The surface covered by this nanobody lies on an ODP domain-containing protein. It combines a nonpolar patch, rich in aromatic and aliphatic side chains, with acidic residues and exposed loop backbone. Binding effects were inferred from computed models of the complex and the confidence placed in their interfaces; nothing here was measured.

Target sequence: MPAHFMHSPGNFHYYDPIARVYFSGDLGAAVFPEGKWYLFVEDFEEHKKFMEPFHRRYIATRRAIDVWLKRIKGLEIDVIAPQHGSIFQGENVKKFIDWLNSLDKVGIDLME

Starting nanobody: QVQLVESGGGSVQAGGSLRLSCAASGQTSSINLVGWFRQAPGKEREGVAALLVRYDKAYYADSVKGRFTVSLDNAKNTVYLQMNSLKPEDTALYYCAANLRGSRDSPGGSGFRYWGQGTQVTVSA

Folding the sequences together gives this model.
């Protein structure tokens, strides 16, 4: 699934309906302080701190989030595997989707 | 339901190698993601490797990348962790963990539902 509006050109998403894995490219990326890197998301509230500045800066507009949310609606996702950062599974999949939906202003929206 | 049993732990000198096994039984065809974790005394548990079973696609913590390799033997329902160039800081109790495809009853937002009891790895200087 192309996700041109979510991030830079060439960002590519892929959903495997058999494995129920969503490969999210740069969506869900995290920027960690030195020595704080981890492979799996376990504490979502803490993990948000490492994702939010990136997502607010690099997602083009709120509309890109809305388009993505519509595109994934009805998909059964057990794992979100970003290209950078940490793997989401279990309840952290829903928490990620809900958190992304909570970002009212991103990208050019911040210039208003 | 899935049961996981680790084996292959032991003592080795720095620079040595060990191969850990995670043998799965039960509903093994539903296993979607396998993880390897370790916990040293007094430290928090950390994930060191993951395998997306369908794709044979592995992920590694930076501290083990290039030294550890995950692989799968479907015929034996066993996931391996090959650990090369071992260092004293790799000393820990190693666990495998799994989650099942399609389960809506995954435990409370934390991730892996099924865990082995662990196998000890000790690396001496």
């Amino acid at each position: 699934m192309p996700a041109h509006f979510m991030h830079s050109p060439g960002n590519f998403h892929y959903y495997d309906p058999i494995a129920r894995v969503y490969f999210s490219g740069d969506l869900g990326a995290a920027v960690f302080p030195e020595g704080k890197w981890y492979l799996f998301v376990e504490d979502f509230e803490e993990h948000k701190k490492f994702m939010e500045p990136f997502h607010r800066r690099y997602i083009a507009t709120r509309r890109a989030i809305d388009v993505w949310l519509k595109r994934i609606k009805g998909l059964e996702i057990d794992v979100i595997a970003p290209q950078h950062g940490s793997i989401f599974q279990g309840e952290n999949v829903k928490k990620f989707i809900d958190w992304l939906n909570s970002l009212d202003k991103v990208g050019i929206d911040l210039m208003e | 339901q899935v049961q996981l049993v680790e084996s292959g732990g032991g003592s080795v000198q720095a620079g040595g190698s060990l191969r850990l096994s995670c043998a799965a039984s039960g509903q093994t065809s539903s296993i979607n993601l396998v993880g390897w974790f370790r916990q040293a005394p007094g430290k928090e548990r950390e994930g060191v490797a993951a395998l997306l079973v369908r794709y044979d696609k592995a992920y590694y913590a930076d501290s083990v990348k290039g030294r550890f390799t995950v692989s799968l033997d479907n015929a034996k329902n066993t996931v391996y962790l090959q650990m090369n160039s071992l260092k004293p800081e790799d000393t820990a109790l190693y666990y495998c963990a799994a989650n099942l495809r399609g389960s809506r009853d995954s435990p409370g937002g934390s991730g892996f539902r099924y865990w082995g009891q662990g196998t000890q790895v000790t690396v001496s200087a």

Residues are numbered sequentially along each chain, not by an antibody scheme. In the starting model, CDR2 of the binder covered target residues Asp16, Val21 and Phe23. Its Leu52, Tyr55 and Lys57 packed there, while Arg54 formed a salt bridge with Asp16. CDR3 ran along target residues Ile18 to Arg20, Asp78 and Gln89 to Asn92. Binder residues Phe37, Ala50 and Phe112 packed against target Phe40, and Asn32 in CDR1 hydrogen-bonded to the backbone of target Ala19.

Each mutant was built on the current lead, at first the starting nanobody. A mutation was carried forward only if the mutant was predicted to surpass that lead.

## Trial 1: Y55N

Tyr55, in CDR2, hydrogen-bonded to target Tyr14 and Asp16 and packed on both and on Phe23. Affinity annotation (Y55N): a large predicted decline from the current lead. The mutant's complex could not be modelled with confidence, so its contacts are unknown. Asparagine lacks an aromatic ring, which probably cost packing against this patch.

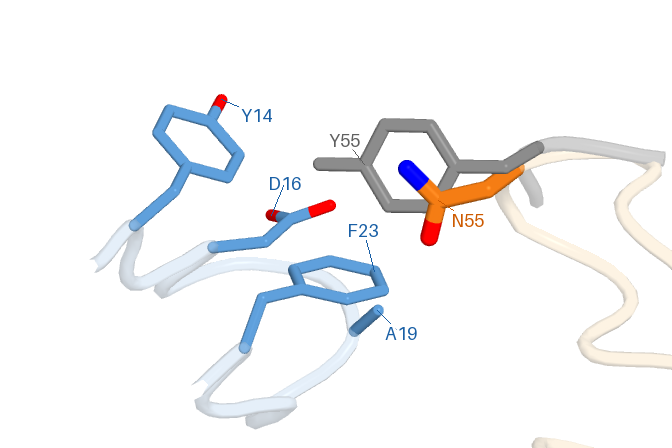
Y55N laid onto the earlier pose, with the old side chain gray, the new one orange and target residues Tyr14, Asp16, Ala19 and Phe23 blue. In every panel, a dashed line is a polar contact in that particular model; only those that persist from model to model count as bonds in the text.

## Trial 2: N99R

Asn99, in CDR3, hydrogen-bonded to target Gln89. The N99R variant probably binds much less strongly, according to the prediction. No reliable placement emerged from modelling. Arginine is much larger than asparagine, and crowding is a plausible cause.

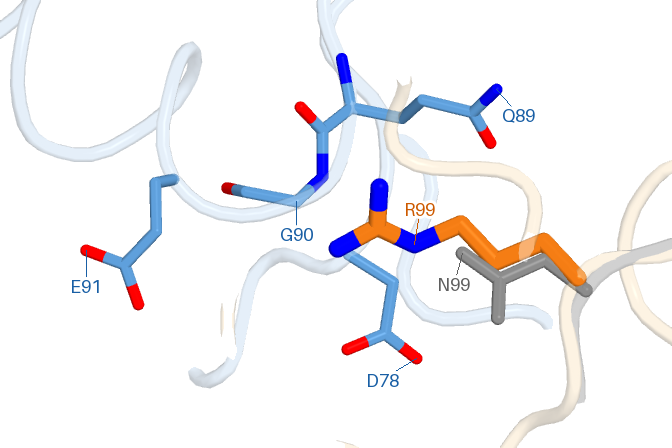
N99R laid onto the earlier pose, near target residues Asp78, Gln89, Gly90 and Glu91.

## Trial 3: R101V

Arg101, in CDR3, used its side chain to hydrogen-bond to the backbone of target Ile18 and packed on Ala19 and Arg20. Binding of the target after R101V was predicted to deteriorate severely. The model gave no trustworthy interface. Valine is short and uncharged and cannot replace the side chain's hydrogen bond, a likely reason for the loss.

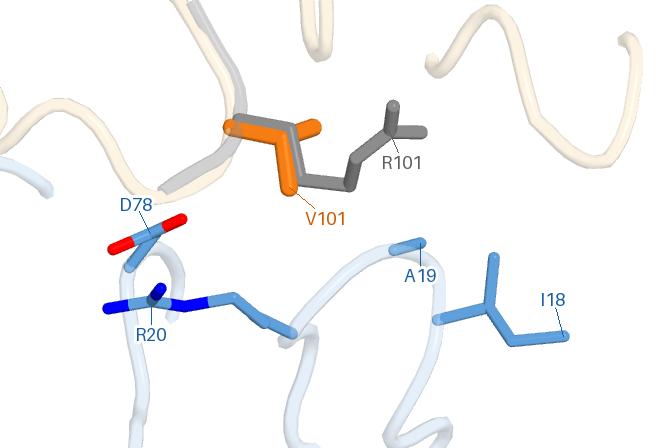
R101V laid onto the earlier pose, near target residues Ile18, Ala19, Arg20 and Asp78.

## Trial 4: Y55L

The same Tyr55, with its hydrogen bonds to target Tyr14 and Asp16 and its packing on Phe23, was replaced by leucine. Y55L, within the binding region, was predicted to disfavor binding strongly. Again the binder's position was too uncertain to interpret. Leucine is nonpolar but not aromatic, which suggests that greasiness alone did not substitute for the ring.

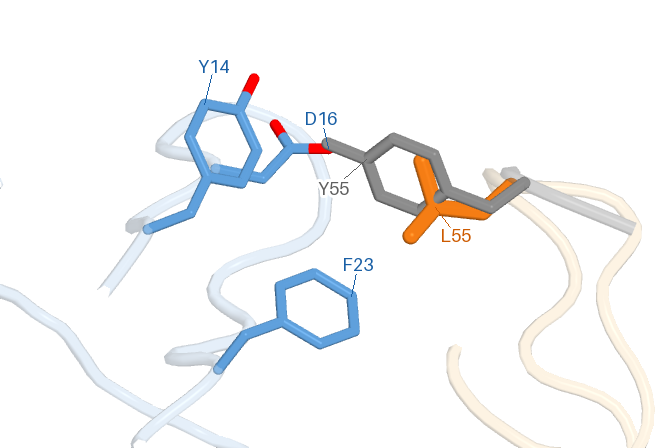
Y55L laid onto the earlier pose, near target residues Tyr14, Asp16 and Phe23.

## Trial 5: S110P

Ser110, in CDR3, made only marginal contact with target Val41, Glu42 and Asn92. With S110P, the binder likely ranks far below the current lead by prediction. No dependable complex was obtained. Proline restricts the backbone and lacks its NH group, so it may have disturbed the loop's shape.

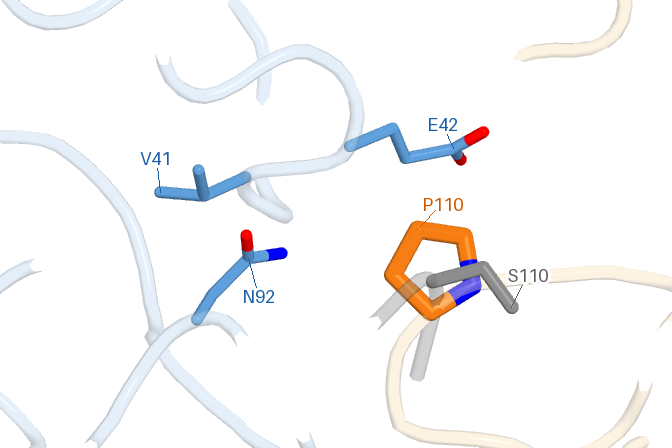
S110P laid onto the earlier pose, near target residues Val41, Glu42 and Asn92.

## Trial 6: Y55S

Serine was placed at position 55, where tyrosine hydrogen-bonded to target Tyr14 and Asp16 and packed on them and Phe23. Affinity annotation (Y55S): a large predicted decline from the current lead. The modelled pose was unreliable. Serine keeps a hydroxyl but has almost no packing surface, so loss of the ring again seems the likelier cause.

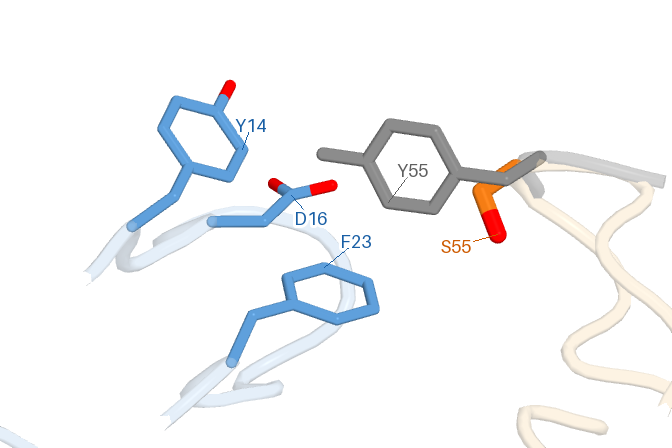
Y55S laid onto the earlier pose, near target residues Tyr14, Asp16 and Phe23.

## Trial 7: R101L

This mutation replaced Arg101, whose side chain hydrogen-bonded to the backbone of target Ile18 and packed on Ala19 and Arg20. The R101L variant probably binds far less strongly, as modelled. Its new contacts could not be established. Leucine offers more bulk than valine but still no charge or hydrogen bond, consistent with a need for arginine's polar group.

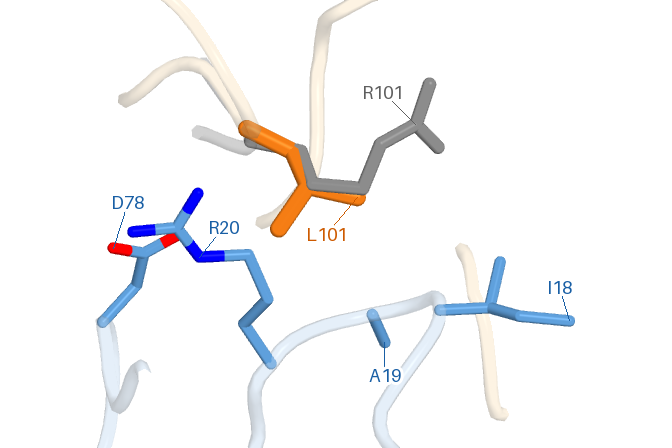
R101L laid onto the earlier pose, near target residues Ile18, Ala19, Arg20 and Asp78.

## Trial 8: F112Y

Phe112, near the end of CDR3, packed on target Phe40 and Gln89. Binding of the target after F112Y was predicted to deteriorate, though the complex was still modelled. Tyr112 packed on the same two residues, so the contacts do not explain the decline. The added hydroxyl may simply have been unwelcome beside a nonpolar neighbor.

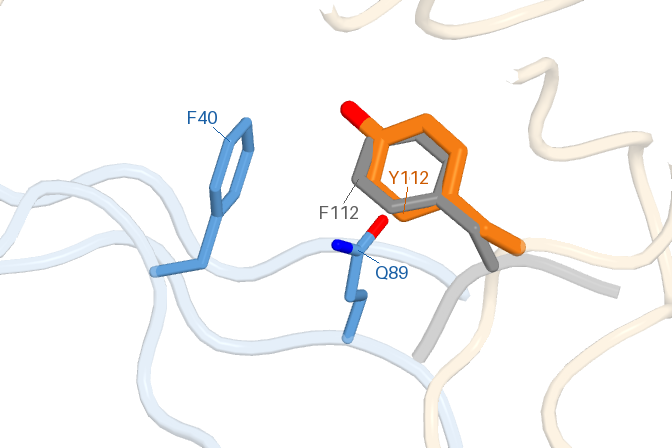
F112Y, near target residues Phe40 and Gln89.

## Trial 9: Y55V

Valine replaced Tyr55 and its contacts with target Tyr14, Asp16 and Phe23. Y55V, within the binding region, was predicted to disfavor binding strongly. The model did not settle on a credible arrangement. Valine is small and nonaromatic, and probably left much of the tyrosine's packing unreplaced.

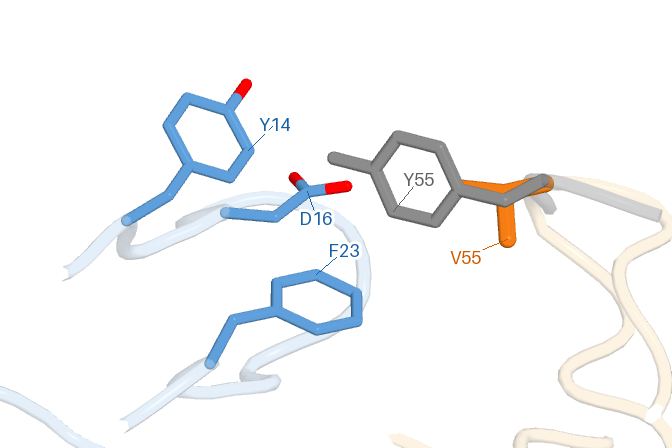
Y55V laid onto the earlier pose, near target residues Tyr14, Asp16 and Phe23.

## Trial 10: G102W

Gly102, in CDR3, hydrogen-bonded through its backbone to target Asp78. With G102W, the binder likely ranks far below the current lead by prediction. Its interface could not be assigned. Exchanging a residue with no side chain for the largest one probably caused crowding where the loop backbone approaches the target.

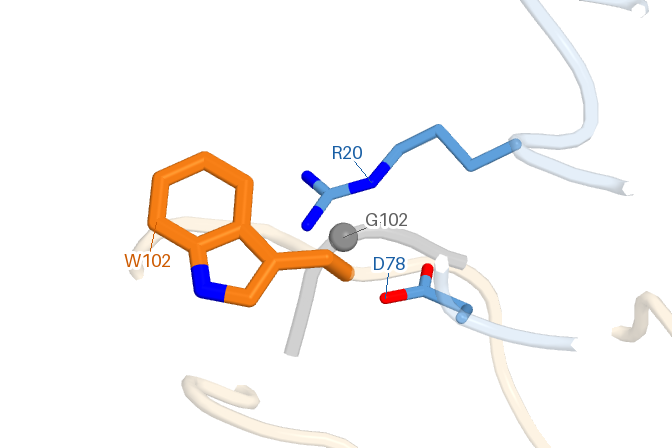
G102W, near target residues Arg20 and Asp78.

## Trial 11: P107E

Pro107, in CDR3, had no lasting contact with the target. Affinity annotation (P107E): no predicted departure from the current lead, which therefore stayed unchanged. Glu107 also lacked a lasting contact, although the backbone of Ser110 gained a hydrogen bond to target Gln89. A side chain facing no target residue would be expected to matter little.

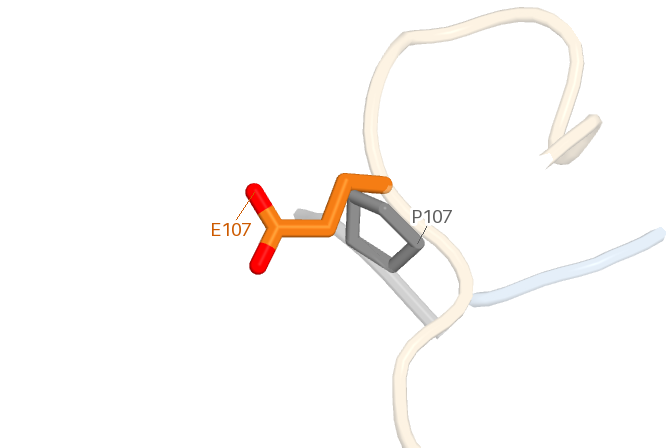
P107E, with no target residue close enough to be drawn.

## Trial 12: R101W

Tryptophan took the place of Arg101, which had hydrogen-bonded to the backbone of target Ile18 and packed on Ala19 and Arg20. The R101W variant probably binds far less strongly, as modelled. No confident interface was available to examine. Tryptophan supplies ample packing surface but not arginine's positive charge, a plausible reason for the loss.

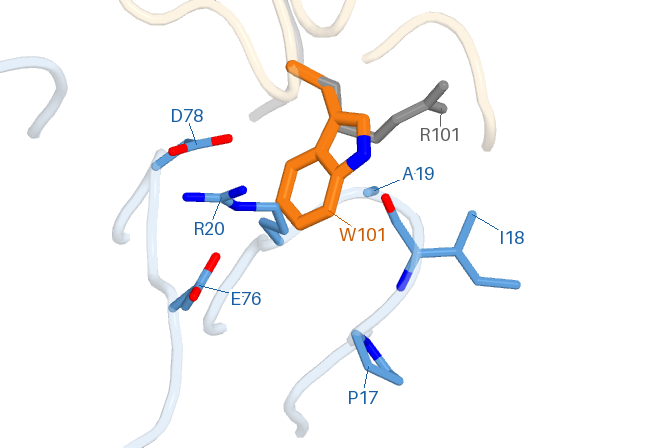
R101W laid onto the earlier pose, near target residues Pro17, Ile18, Ala19, Arg20, Glu76 and Asp78.

## Trial 13: G35L

Gly35, in CDR1, lay at the margin of contact with target Phe40. Binding of the target after G35L was predicted to deteriorate severely. The mutant's placement was too doubtful for contacts to be listed. Leucine adds bulk where glycine had none, so a steric problem is likely.

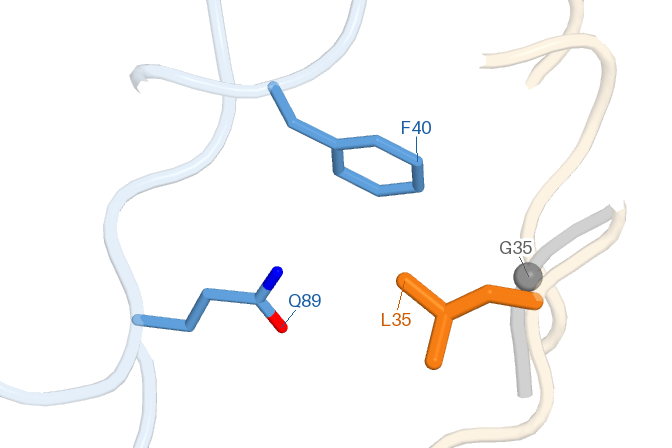
G35L, near target residues Phe40 and Gln89.

## Trial 14: L52Q

Leu52, in CDR2, packed on target Val21 and Phe23. L52Q, within the binding region, was predicted to disfavor binding strongly. Gln52 still packed on Val21 but not on Phe23. Leu33 newly packed on Val79, while Lys57 lost its packing on Phe23 and the hydrogen bonds from Asn99 to Gln89 and from Arg101 to the Ile18 backbone disappeared. A polar amide probably suited this nonpolar patch poorly.

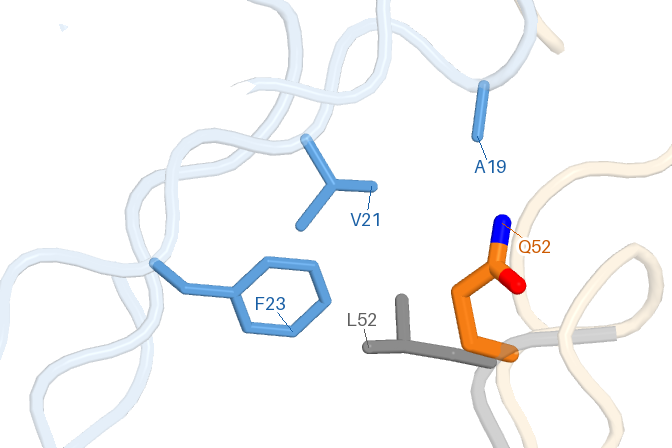
L52Q, near target residues Ala19, Val21 and Phe23.

## Trial 15: N99W

Asn99, hydrogen-bonded to target Gln89, was exchanged for tryptophan. With N99W, the binder likely ranks far below the current lead by prediction. The pose could not be trusted. Tryptophan, like arginine here, is far bulkier than asparagine, so limited space remains a reasonable explanation.

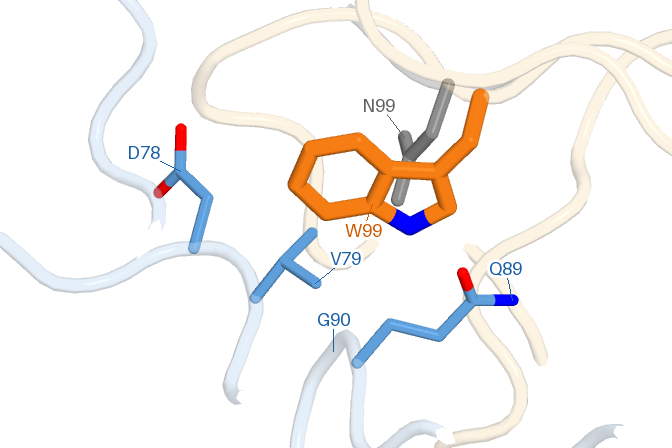
N99W, near target residues Asp78, Val79, Gln89 and Gly90.

## Trial 16: K57I

Lys57, in CDR2, packed on target Phe23. Affinity annotation (K57I): a predicted improvement over the current lead, so K57I was carried forward. Ile57 kept the packing on Phe23. In CDR3, Ser106 gained packing on Gly90 and Glu91, and Pro107 formed a backbone-to-backbone hydrogen bond with Glu91. Packing of Arg54 on Asp16 and of Tyr55 on Tyr14 was lost, as was the Asn99 hydrogen bond to Gln89. An uncharged, aliphatic side chain probably suits Phe23 better than lysine.

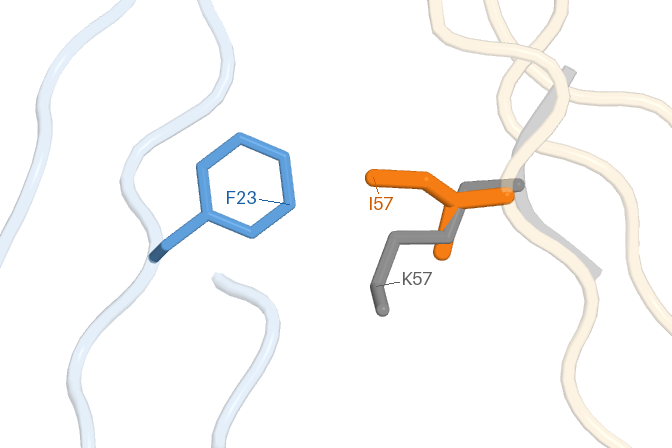
K57I, near target residue Phe23.

## Trial 17: N99R

This mutation was now tested beside Ile57. In the current lead, Asn99 only grazed target Gln89. The N99R variant probably binds less strongly, as modelled. Arg99 made marginal contact with Asp78, Val79, Gln89 and Gly90. Asp105 gained packing on Gly90 and a side-chain hydrogen bond to the Glu91 backbone, but the contacts of Ser106 and Pro107 with Gly90 and Glu91 were lost. The larger side chain may have displaced the loop.

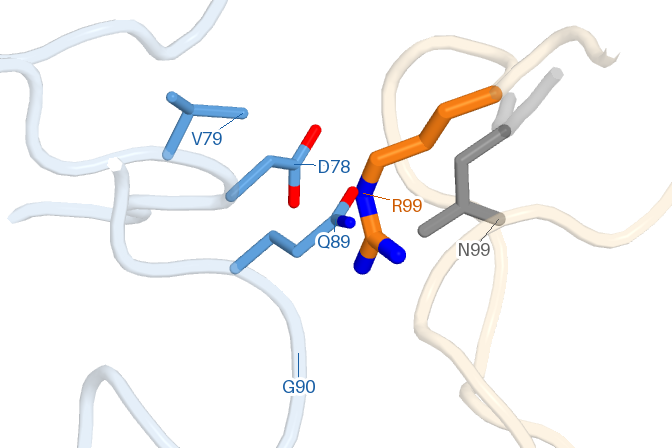
N99R in the K57I background, near target residues Asp78, Val79, Gln89 and Gly90.

## Trial 18: Y55F

In the K57I lead, Tyr55 hydrogen-bonded to target Tyr14 and Asp16 and packed on Asp16 and Phe23. Binding of the target after Y55F was predicted to improve, and the mutation was carried forward. Phe55 gave up the hydrogen bonds but packed on Asp16, Ala19, Val21 and Phe23, and Arg54 regained packing on Asp16. Keeping the ring without its polar hydroxyl probably suited the nonpolar part of this patch.

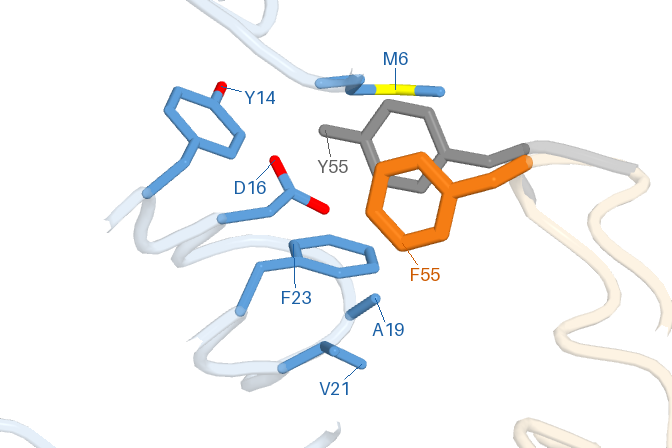
Y55F in the K57I background, near target residues Met6, Tyr14, Asp16, Ala19, Val21 and Phe23.

## Final design

The best design carried K57I + Y55F and was predicted to be far better than the starting nanobody, with a confidently modelled interface.

Final sequence: QVQLVESGGGSVQAGGSLRLSCAASGQTSSINLVGWFRQAPGKEREGVAALLVRFDIAYYADSVKGRFTVSLDNAKNTVYLQMNSLKPEDTALYYCAANLRGSRDSPGGSGFRYWGQGTQVTVSA

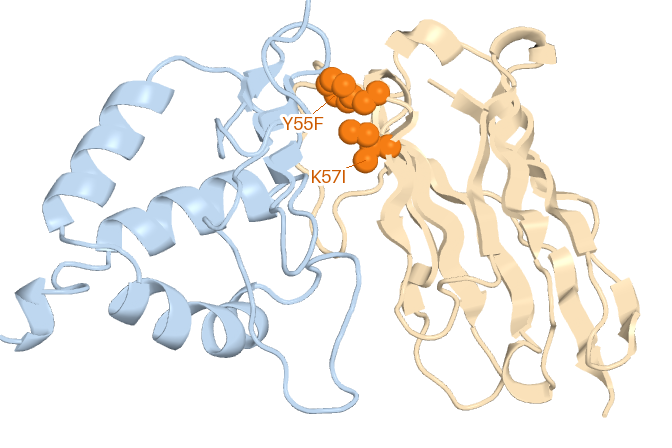
The whole final complex, with the target pale blue, the binder pale orange and the side chains that differ from the start shown as orange spheres.

## What this target wants from a binder

The predictions favor a nonpolar CDR2 surface against target Val21 and Phe23: leucine at 52, isoleucine at 57 and an aromatic residue at 55. Phenylalanine surpassed tyrosine at 55 once Ile57 was present. Asparagine, serine, leucine and valine all fell far behind there, but were tested only beside Lys57. Arg54 kept its salt bridge with target Asp16 in the final model, although its own contribution was never tested.

In CDR3, the predictions favor arginine at 101, since valine, leucine and tryptophan all failed to replace it. They favor asparagine at 99 over arginine or tryptophan, even where its hydrogen bond to target Gln89 was absent, which points to a limit on size. Phenylalanine was preferred to tyrosine at 112, against target Phe40. Tryptophan at 102, leucine at 35 and proline at 110 are best avoided. Position 107 tolerated glutamate in the starting background, but that change brought no predicted gain.